The surface that concerned us was a patchwork of helices and loops, where aromatic and aliphatic side chains lay among acidic ones. It belonged to the probable GTP-binding protein EngB of Haloquadratum walsbyi, and the binder covering it was a nanobody.

The target sequence was: MSETRPDCDEVVLLGRSNVGKSTLMRELTGHTGFTTGRKPGVTRSPNHYDWASESFMFTDLPGFGFMSGVESSQREQIKTDIVRYIESNAESILAAVLVVDGKSAVEIIDRHSGPDEIPHDIELFSFLWELDLPTVVAVNKIDKVENKDNQLDDLCDRLGLYPPWQQWQDTIAPISAKRGSIEPLEEALQAIFSDQRRDDLLKFVT

The nanobody started as: DVQLVESGGGLVQPGGSLRLSCAASESLSSFHPMAWYRQGPGEQRELVAVILIGDKTNYADSVKGRFTISRDNAKNMVYLLMSNLRPEDTAVYYCNRGGRDPWGQGTQVTVSS

Here is the predicted structure of the unmutated complex.
């Protein structure tokens, strides 16, 4: 039995807590008197920002890794809920945006890359890949990175994308949401929408 | 797991042409990057060509203008058309989704007079 499809197609955003996902959501939705989520720092369920006339929404999924350095079953439950949401809605998800912190992502990945451990960023990227969803890795806070090309190449390597990073421009989008510099993400989403013959949605990513 | 099987390699004289094929065991969406890599004797594996969403392509400088990557998603196929082949193009050629493990057996291309 196929999963129930929502009436609304979506772009989902996911990422660790504190990668700037809330700031990016505000840039994507236009800032107009609208705040993301319910309360700052406590997002436990998806937040939908929808446009009923276009049957389209951005979905802000809960941040994983909420309390860095403190293990809890709650963190694993959030990851499980993210996976279930994406699996249940795969047919209506036009793209997934995995937000990472450009300054710290490689270090965090390496810290959690033991023999018995797969970093959540790598695990979720691989999950999206195997689910055959269009995926963009939004490398946020790129303005705080001194050697951008090296850092992006290192990230590509950890994601299993053969460097140099510039060959993967539709997958790797360096941005600075705080500074409003999100053009690489917008361009990647535009390519995805056009490929899916959804040029009607380009207005949401320009 | 998607299985990718390369074929179409062989022995060819300098200046000749070959078309490599990569058959996927499952349907591949157009948004997944697909690529050809090669590994020559005693060398590291290097990227040769990549095809991205919207069929945008990039090529290694050493093959630009001579090689063309393409795909046919309806047939689950990726191709590499190699023209004006040179002895330095001799290598095992691999098709892969984004350079991720596991890799297939590859197909040998040998360019010699």
């Amino acid at each position: 039995m196929s999963e129930t499809r929502p009436d609304c197609d979506e772009v989902v955003l996911l990422g660790r807590s504190n990668v700037g996902k809330s700031t990016l959501m505000r840039e994507l939705t236009g800032h107009t008197g609208f705040t993301t989520g319910r309360k700052p720092g406590v997002t436990r369920s998806p937040n939908h920002y929808d446009w009923a006339s276009e049957s389209f929404m951005f979905t802000d999924l809960p941040g994983f890794g909420f309390m860095s350095g403190v293990e809890s079953s709650q963190r694993e439950q959030i990851k499980t809920d993210i996976v279930r949401y994406i699996e249940s809605n795969a047919e209506s998800i036009l793209a997934a945006v995995l937000v990472v912190d450009g300054k710290s992502a490689v270090e965090i990945i390496d810290r959690h890359s033991g023999p018995d451990e797969i970093p959540h960023d790598i695990e979720l990227f691989s999950f999206l890949w195997e689910l055959d969803l269009p995926t963009v890795v939004a490398v946020n806070k790129i303005d705080k990175v001194e050697n951008k090309d090296n850092q992006l190449d290192d990230l590509c390597d950890r994601l299993g994308l053969y460097p140099p990073w510039q060959q993967w421009q539709d997958t790797i989008a360096p941005i600075s949401a705080k500074r409003g510099s999100i053009e690489p993400l917008e361009e990647a989403l535009q390519a995805i929408f056009s490929d899916q013959r959804r040029d009607d949605l380009l207005k949401f990513v320009t | 797991d998607v299985q990718l099987v390369e074929s179409g390699g062989g022995l060819v004289q300098p200046g000749g042409s070959l078309r490599l094929s990569c058959a996927a065991s499952e349907s591949l969406s157009s948004f997944h990057p697909m690529a050809w890599y090669r590994q020559g004797p005693g060398e590291q594996r290097e990227l040769v060509a990549v095809i991205l969403i919207g069929d945008k392509t990039n090529y290694a400088d050493s093959v630009k203008g001579r090689f063309t990557i393409s795909r046919d998603n309806a047939k689950n196929m990726v191709y590499l058309l190699m023209s004006n082949l040179r002895p330095e193009d001799t290598a095992v050629y691999y098709c892969n989704r984004g350079g991720r493990d596991p890799w297939g057996q590859g197909t040998q291309v040998t360019v010699s007079s």

Every structure and every effect on binding described here was computed rather than measured. Numbering runs sequentially along each chain, not by an antibody scheme, and all residues mentioned above position 120 are the target's. Each variant was built on the best design so far, the incumbent, and compared with it.

Together, the Phe31Tyr, Gly98Leu and Arg100Phe mutations severely compromised predicted affinity, leaving no reliable model of the complex. In the starting binder, Phe31 of CDR1 lay against the target's Asp132, Leu133 and Pro134. In CDR3, Gly98 skimmed the surface, while Arg100 rested on Phe125, Trp129 and Gly160 and hydrogen-bonded to Ser126 and the Leu159 backbone. No single mutation could be blamed.

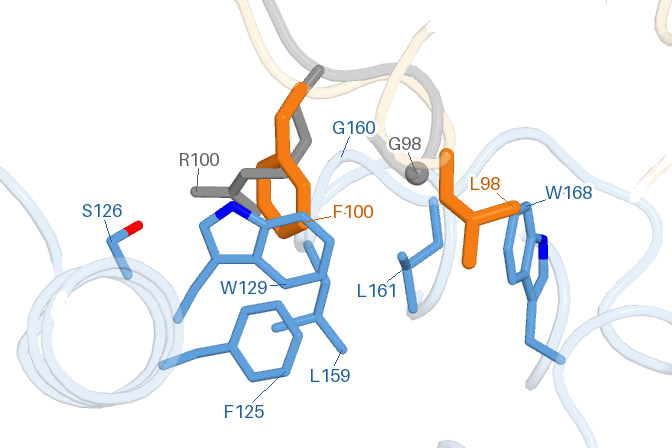
Arg100Phe and Gly98Leu, laid onto the earlier pose near Phe125, Trp129 and Trp168, with old side chains gray, new ones orange and target residues blue. Only one of the repeated predictions is pictured each time, with dashes for its possible hydrogen bonds; a bond that most other predictions lack is treated as absent in the text.

The thing to know about Ile53His was that it weakened the predicted interaction. Ile53, in CDR2, had nestled among the target's Asp170, Ala191, Ile192 and Asp195. With histidine the binder could not be placed with confidence, perhaps because a flat, polar ring suited this partly hydrophobic spot poorly.

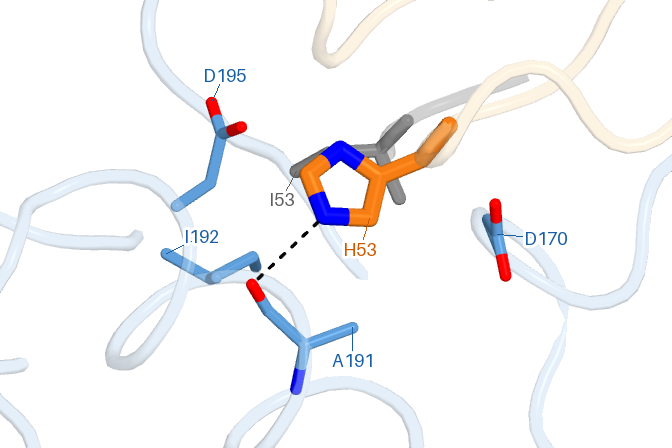
Ile53His beside Asp170, Ala191, Ile192 and Asp195.

Gly99Leu left the binder's modelled hold on the target tighter. This CDR3 glycine had only grazed Gly160, whereas leucine reached Trp129, plausibly covering part of its broad indole ring. The variant became the incumbent.

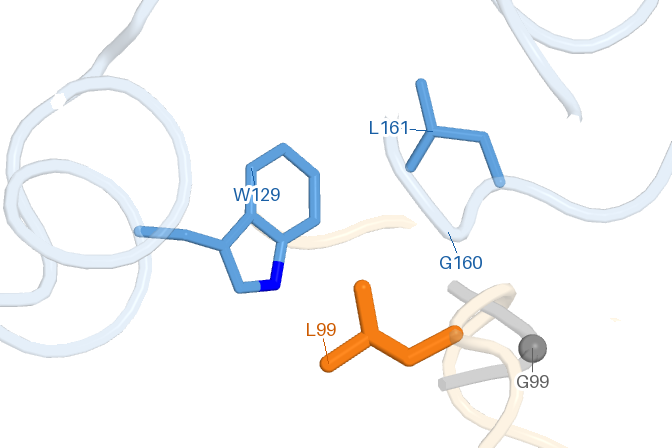
Gly99Leu near Trp129, Gly160 and Leu161.

Given Phe31Tyr, Asn58Asp and Gly98Ile, the next variant was expected to fall far short of the incumbent in binding, and it had no dependable pose. Phe31 had leaned on Pro134, Asn58 of CDR2 had brushed Gln169, and Gly98 had lain close to the target's loop around Tyr162. The effects were again inseparable, although both combinations so far had put tyrosine at 31 and bulk at 98.

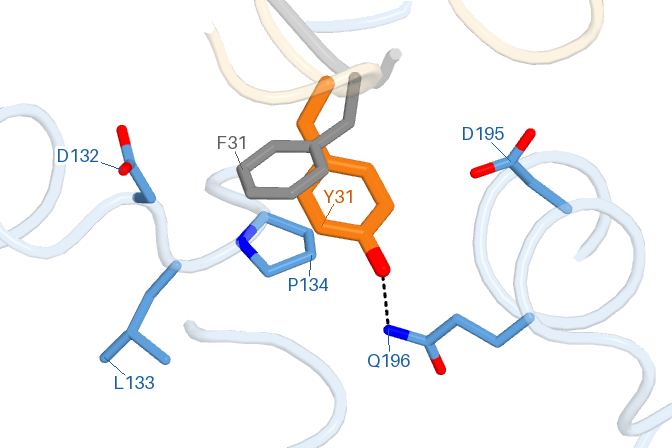
Phe31Tyr near Asp132, Leu133 and Pro134.

It seemed that Ile53Ala left predicted affinity much lower, with no trustworthy complex. The incumbent's isoleucine had its familiar side-chain contacts and a backbone hydrogen bond to Asp170. Alanine was nonpolar too, but presumably too short to fill the space by Ala191 and Ile192.

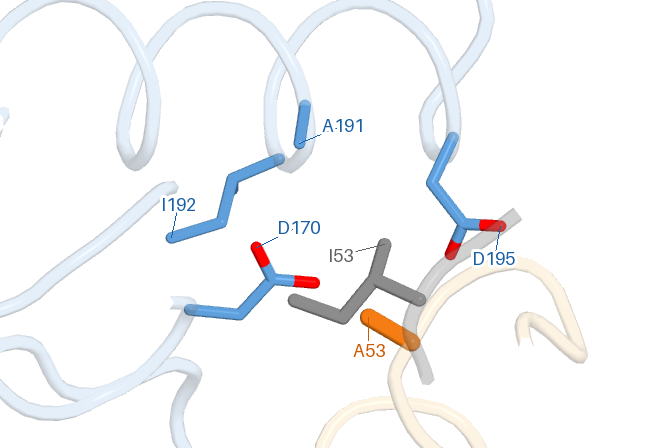
Ile53Ala beside Asp170, Ala191, Ile192 and Asp195.

The Leu99His mutation largely spared predicted affinity. Histidine gave up the contact with Trp129 and only skirted Gly160 and Leu161, but the binder's Arg97 now settled against Trp129, which may have compensated. Leucine stayed.

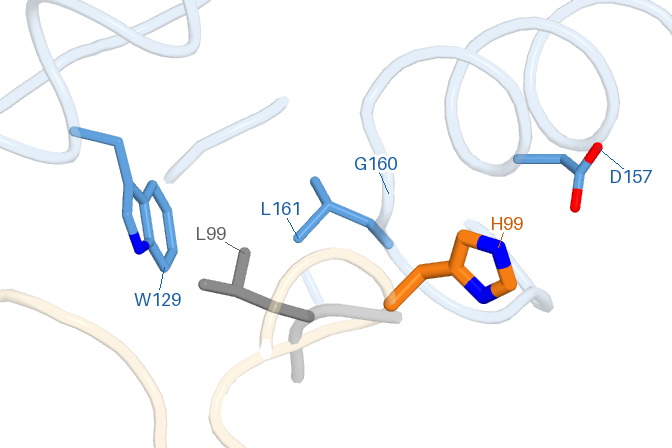
Leu99His near Trp129, Gly160 and Leu161.

What stood out about Leu52Phe was that it weakened the computed interaction. Leucine at this CDR2 position had rested on Gln169. Phenylalanine met Gln167, Trp168 and Asp170 instead, while the binder's Pro33 lost touch with Trp129. The larger ring may have nudged the neighbouring loop out of place.

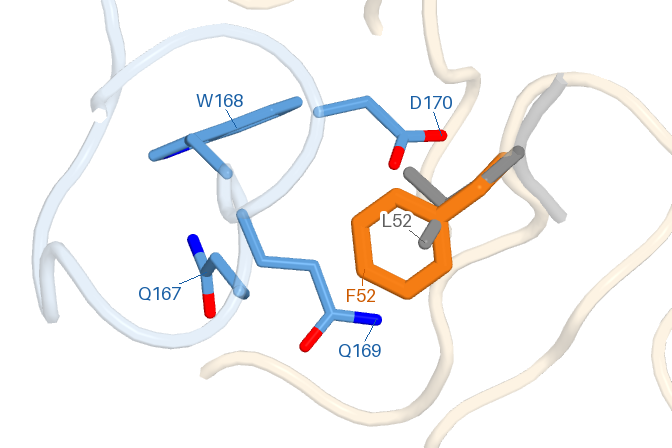
Leu52Phe beside Gln167, Trp168, Gln169 and Asp170.

Phe31Met left the predicted hold looser than the incumbent's. Methionine kept the contact with Pro134 and also reached Asp195, but the binder's Ser30 lost its hydrogen bond to that aspartate. Aromatic rings stack well on proline, and a flexible chain was probably a poorer substitute.

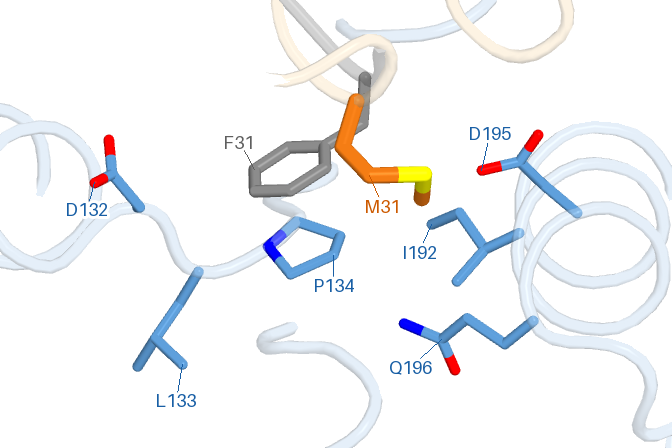
Phe31Met near Pro134 and Asp195.

With Arg100Lys, the variant was expected to bind about as well as the incumbent. By now arginine formed a salt bridge with Asp157, made a backbone hydrogen bond with Gly160 and lay against Tyr162. Lysine simply rested on Gly160, and the binder's His32 lost its hydrogen bond to Asp132. The contacts did not explain why this cost so little, though the positive charge was preserved. Arginine was retained.

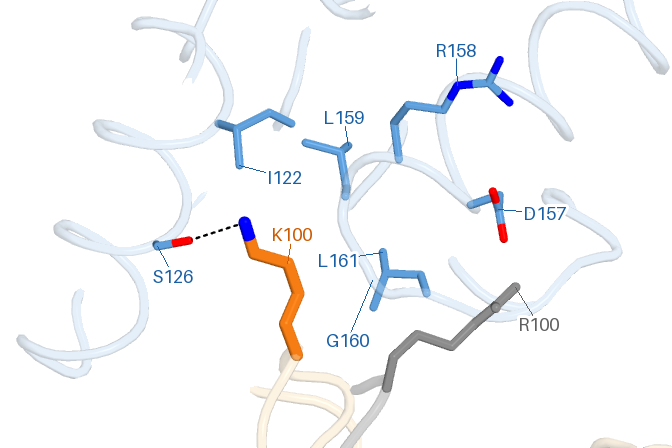
Arg100Lys near Asp157 and Gly160.

Ile53Asn appeared to leave computed affinity far lower, and no convincing pose emerged. Asparagine was close to isoleucine in size, but offered a polar amide to Ala191 and Ile192. Taken with histidine and alanine, it suggested that this position needed both bulk and hydrophobicity.

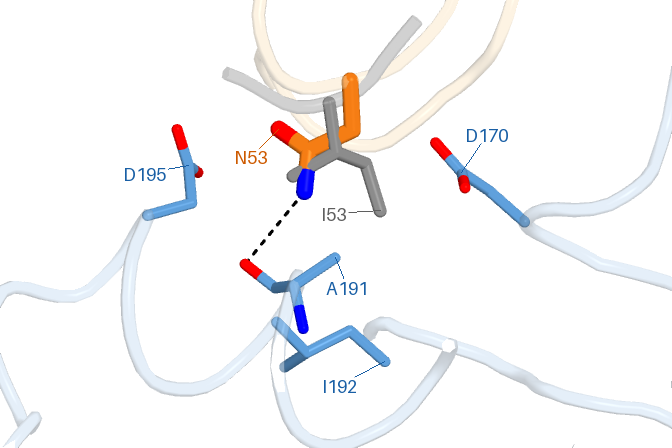
Ile53Asn beside Asp170, Ala191, Ile192 and Asp195.

The Gly98Val mutation sharply compromised predicted affinity, and the binder's placement became uncertain. Glycine had passed lightly over Gly160, Leu161, Tyr162 and Trp168, so there may have been no room for a branched side chain, or the loop may have needed glycine's backbone freedom. Either could also account for the earlier variants with leucine or isoleucine here, without clearing their other mutations.

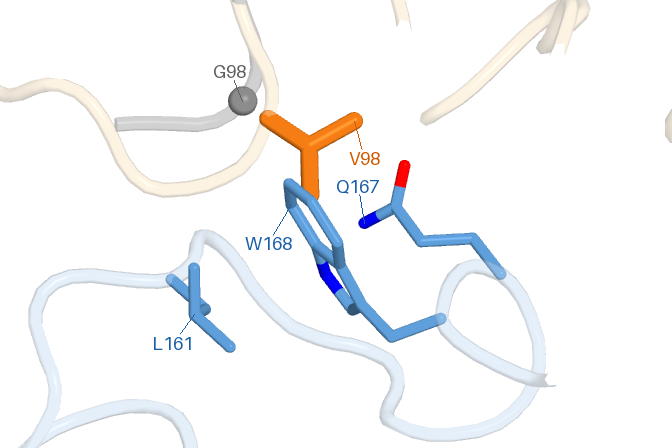
Gly98Val, laid onto the earlier pose, near Leu161, Gln167 and Trp168.

The point about Leu52Val was that it weakened the modelled interaction. Valine no longer lay on Gln169 and made only glancing contact with Gln167 and Asp170. The binder's Ser29 gained a hydrogen bond to Asp132, but Ile53 lost its backbone bond to Asp170. With larger and smaller replacements both worse, leucine's size seemed to fit.

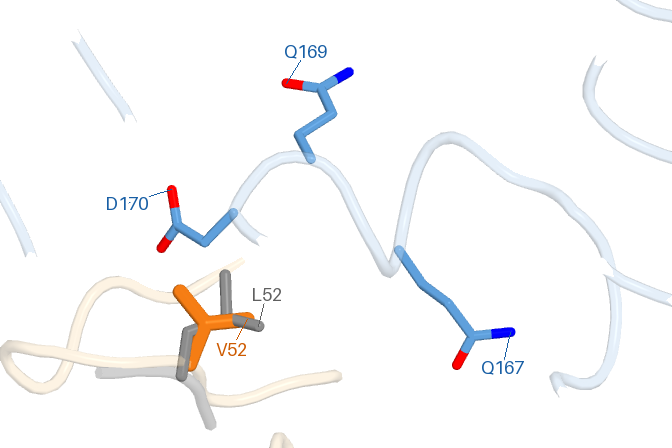
Leu52Val beside Gln167, Gln169 and Asp170.

Gly54Leu tightened the predicted hold on the target. Glycine had scarcely reached Asp195, whereas leucine lay along the target helix at Ala191, Ser194 and Asp195, extending the patch covered by Ile53. That apparently outweighed losses in CDR1, where His32 let go of Asp132 and Pro33 of Trp129. This became the incumbent.

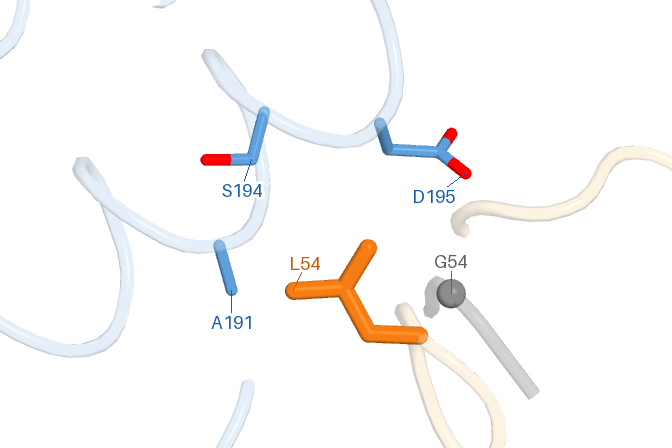
Gly54Leu beside Ala191, Ser194 and Asp195.

Given Leu52Phe on this new background, the variant was expected to bind less well than the incumbent. Leucine now only brushed Gln167 and Asp170, while phenylalanine pressed against the whole stretch from Gln167 to Asp170. Touching more of the target again brought no benefit, and the contacts alone did not say why.

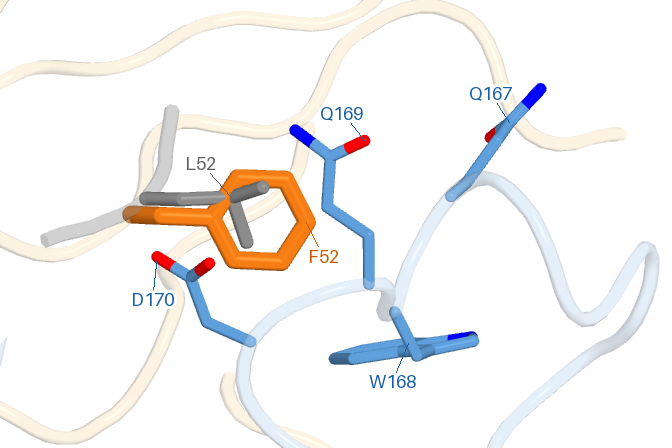
Leu52Phe with Gln167, Trp168, Gln169 and Asp170.

It seemed that His32Arg left predicted affinity higher. Histidine had been resting on Trp129. Arginine kept that contact, hydrogen-bonded to the tryptophan's backbone and formed a salt bridge with Asp132, while Leu52 regained Gln169. A long, positively charged side chain was well suited to an aromatic ring with an acid nearby, and the variant took over as incumbent.

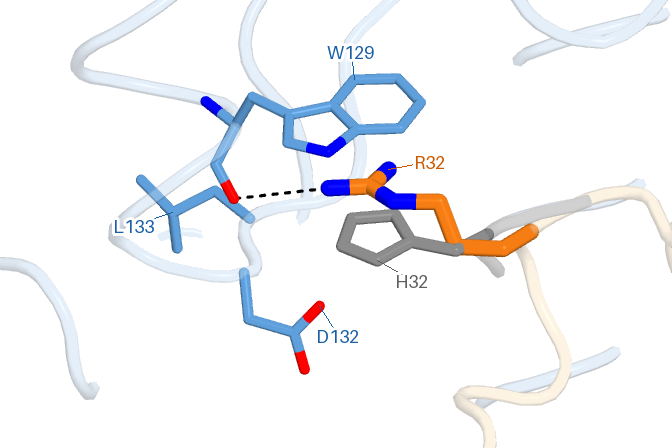
His32Arg near Trp129, Asp132 and Leu133.

The Phe31Asn mutation compromised modelled affinity. Phenylalanine had covered Asp132, Leu133 and Pro134. Asparagine still touched Pro134 and hydrogen-bonded to the Asp132 backbone, but elsewhere the binder's Tyr37 lost its hydrogen bond to Gln167, and Leu52 left Gln169. As with methionine, the missing ring was a likely cause.

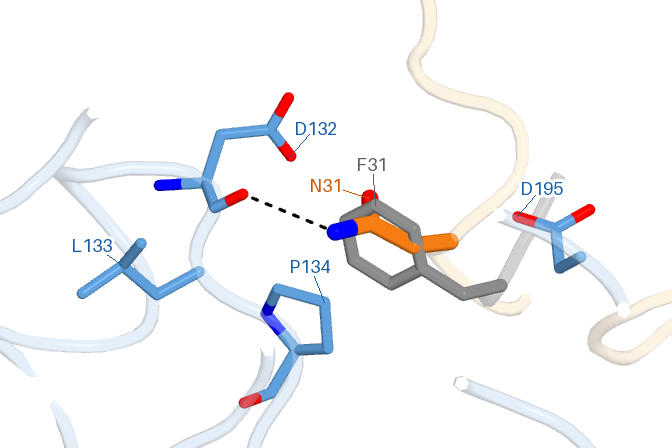
Phe31Asn near Asp132, Leu133 and Pro134.

The thing to know about Asp101Gly was that it weakened the predicted interaction, although neither residue made steady contact with the target. Pro33 regained Trp129, but Gly98 lost its backbone hydrogen bond with Tyr162, Tyr37 its bond to Gln167, and Leu52 its contact with Gln169. The aspartate may have helped hold CDR3 in shape.

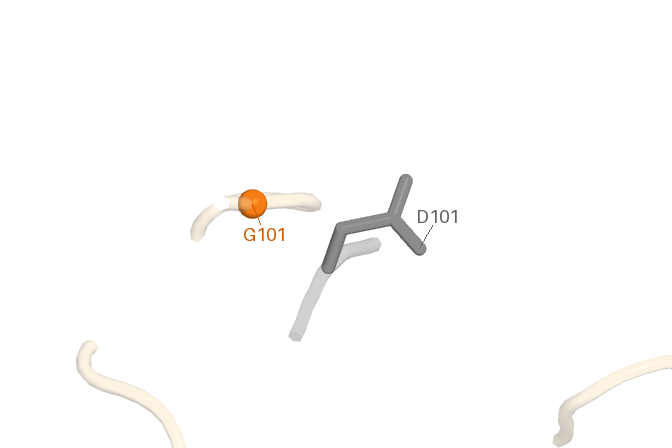
Asp101Gly, with no target residue close enough to be drawn.

Leu28Ile, Lys56Arg and Asn58Ser together left the computed hold tighter, and all were kept. Position 28, in CDR1, had no steady target contact before or after. In CDR2, arginine preserved lysine's salt bridge with Asp170, and serine gave up asparagine's faint contact with Gln169. These contacts did not explain the gain, and no mutation could be credited alone.

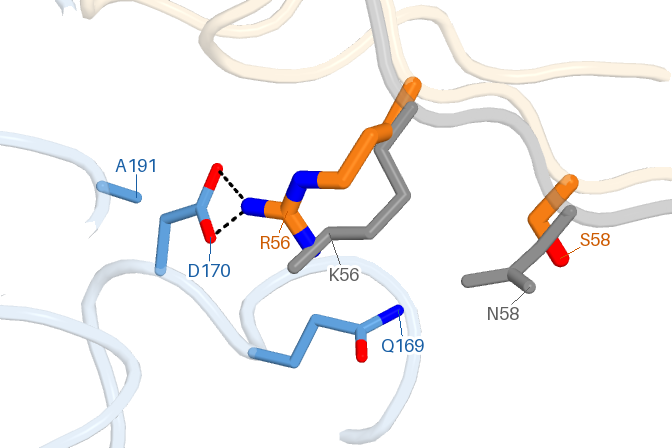
Lys56Arg and Asn58Ser near Gln169, Asp170 and Ala191.

That variant was the best overall, carrying Leu28Ile, His32Arg, Gly54Leu, Lys56Arg, Asn58Ser and Gly99Leu. It was predicted to bind far better than the starting nanobody, with a confidently modelled interface.

Its sequence was: DVQLVESGGGLVQPGGSLRLSCAASESISSFRPMAWYRQGPGEQRELVAVILILDRTSYADSVKGRFTISRDNAKNMVYLLMSNLRPEDTAVYYCNRGLRDPWGQGTQVTVSS

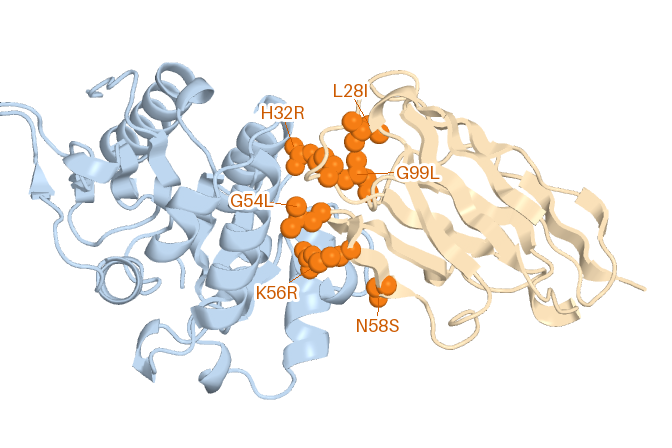
The final complex, with the target pale blue, the binder pale orange and side chains that differ from the start as orange spheres.

So what did this target want? The predictions favored substantial aliphatic side chains at binder positions 53 and 54, against the helix around Ala191, with leucine at 52 and phenylalanine at 31 over Pro134. Trp129 was best served by arginine at 32, which also paired with Asp132, and by a side chain at 99, where histidine did about as well as leucine. Positive residues at 56 and 100 faced the acidic Asp170 and Asp157, and the framework's Tyr37, Leu47 and Trp103 covered the region from Tyr162 to Gln167, though these framework positions were never varied.

The predictions argued against replacing Gly98 with anything bulky, putting small or polar residues at 53, resizing Leu52, removing the ring at 31, or exchanging Asp101 for glycine. They favored extra bulk at some glycines but not at others, and extra contacts only where the rest of the fit could accommodate them.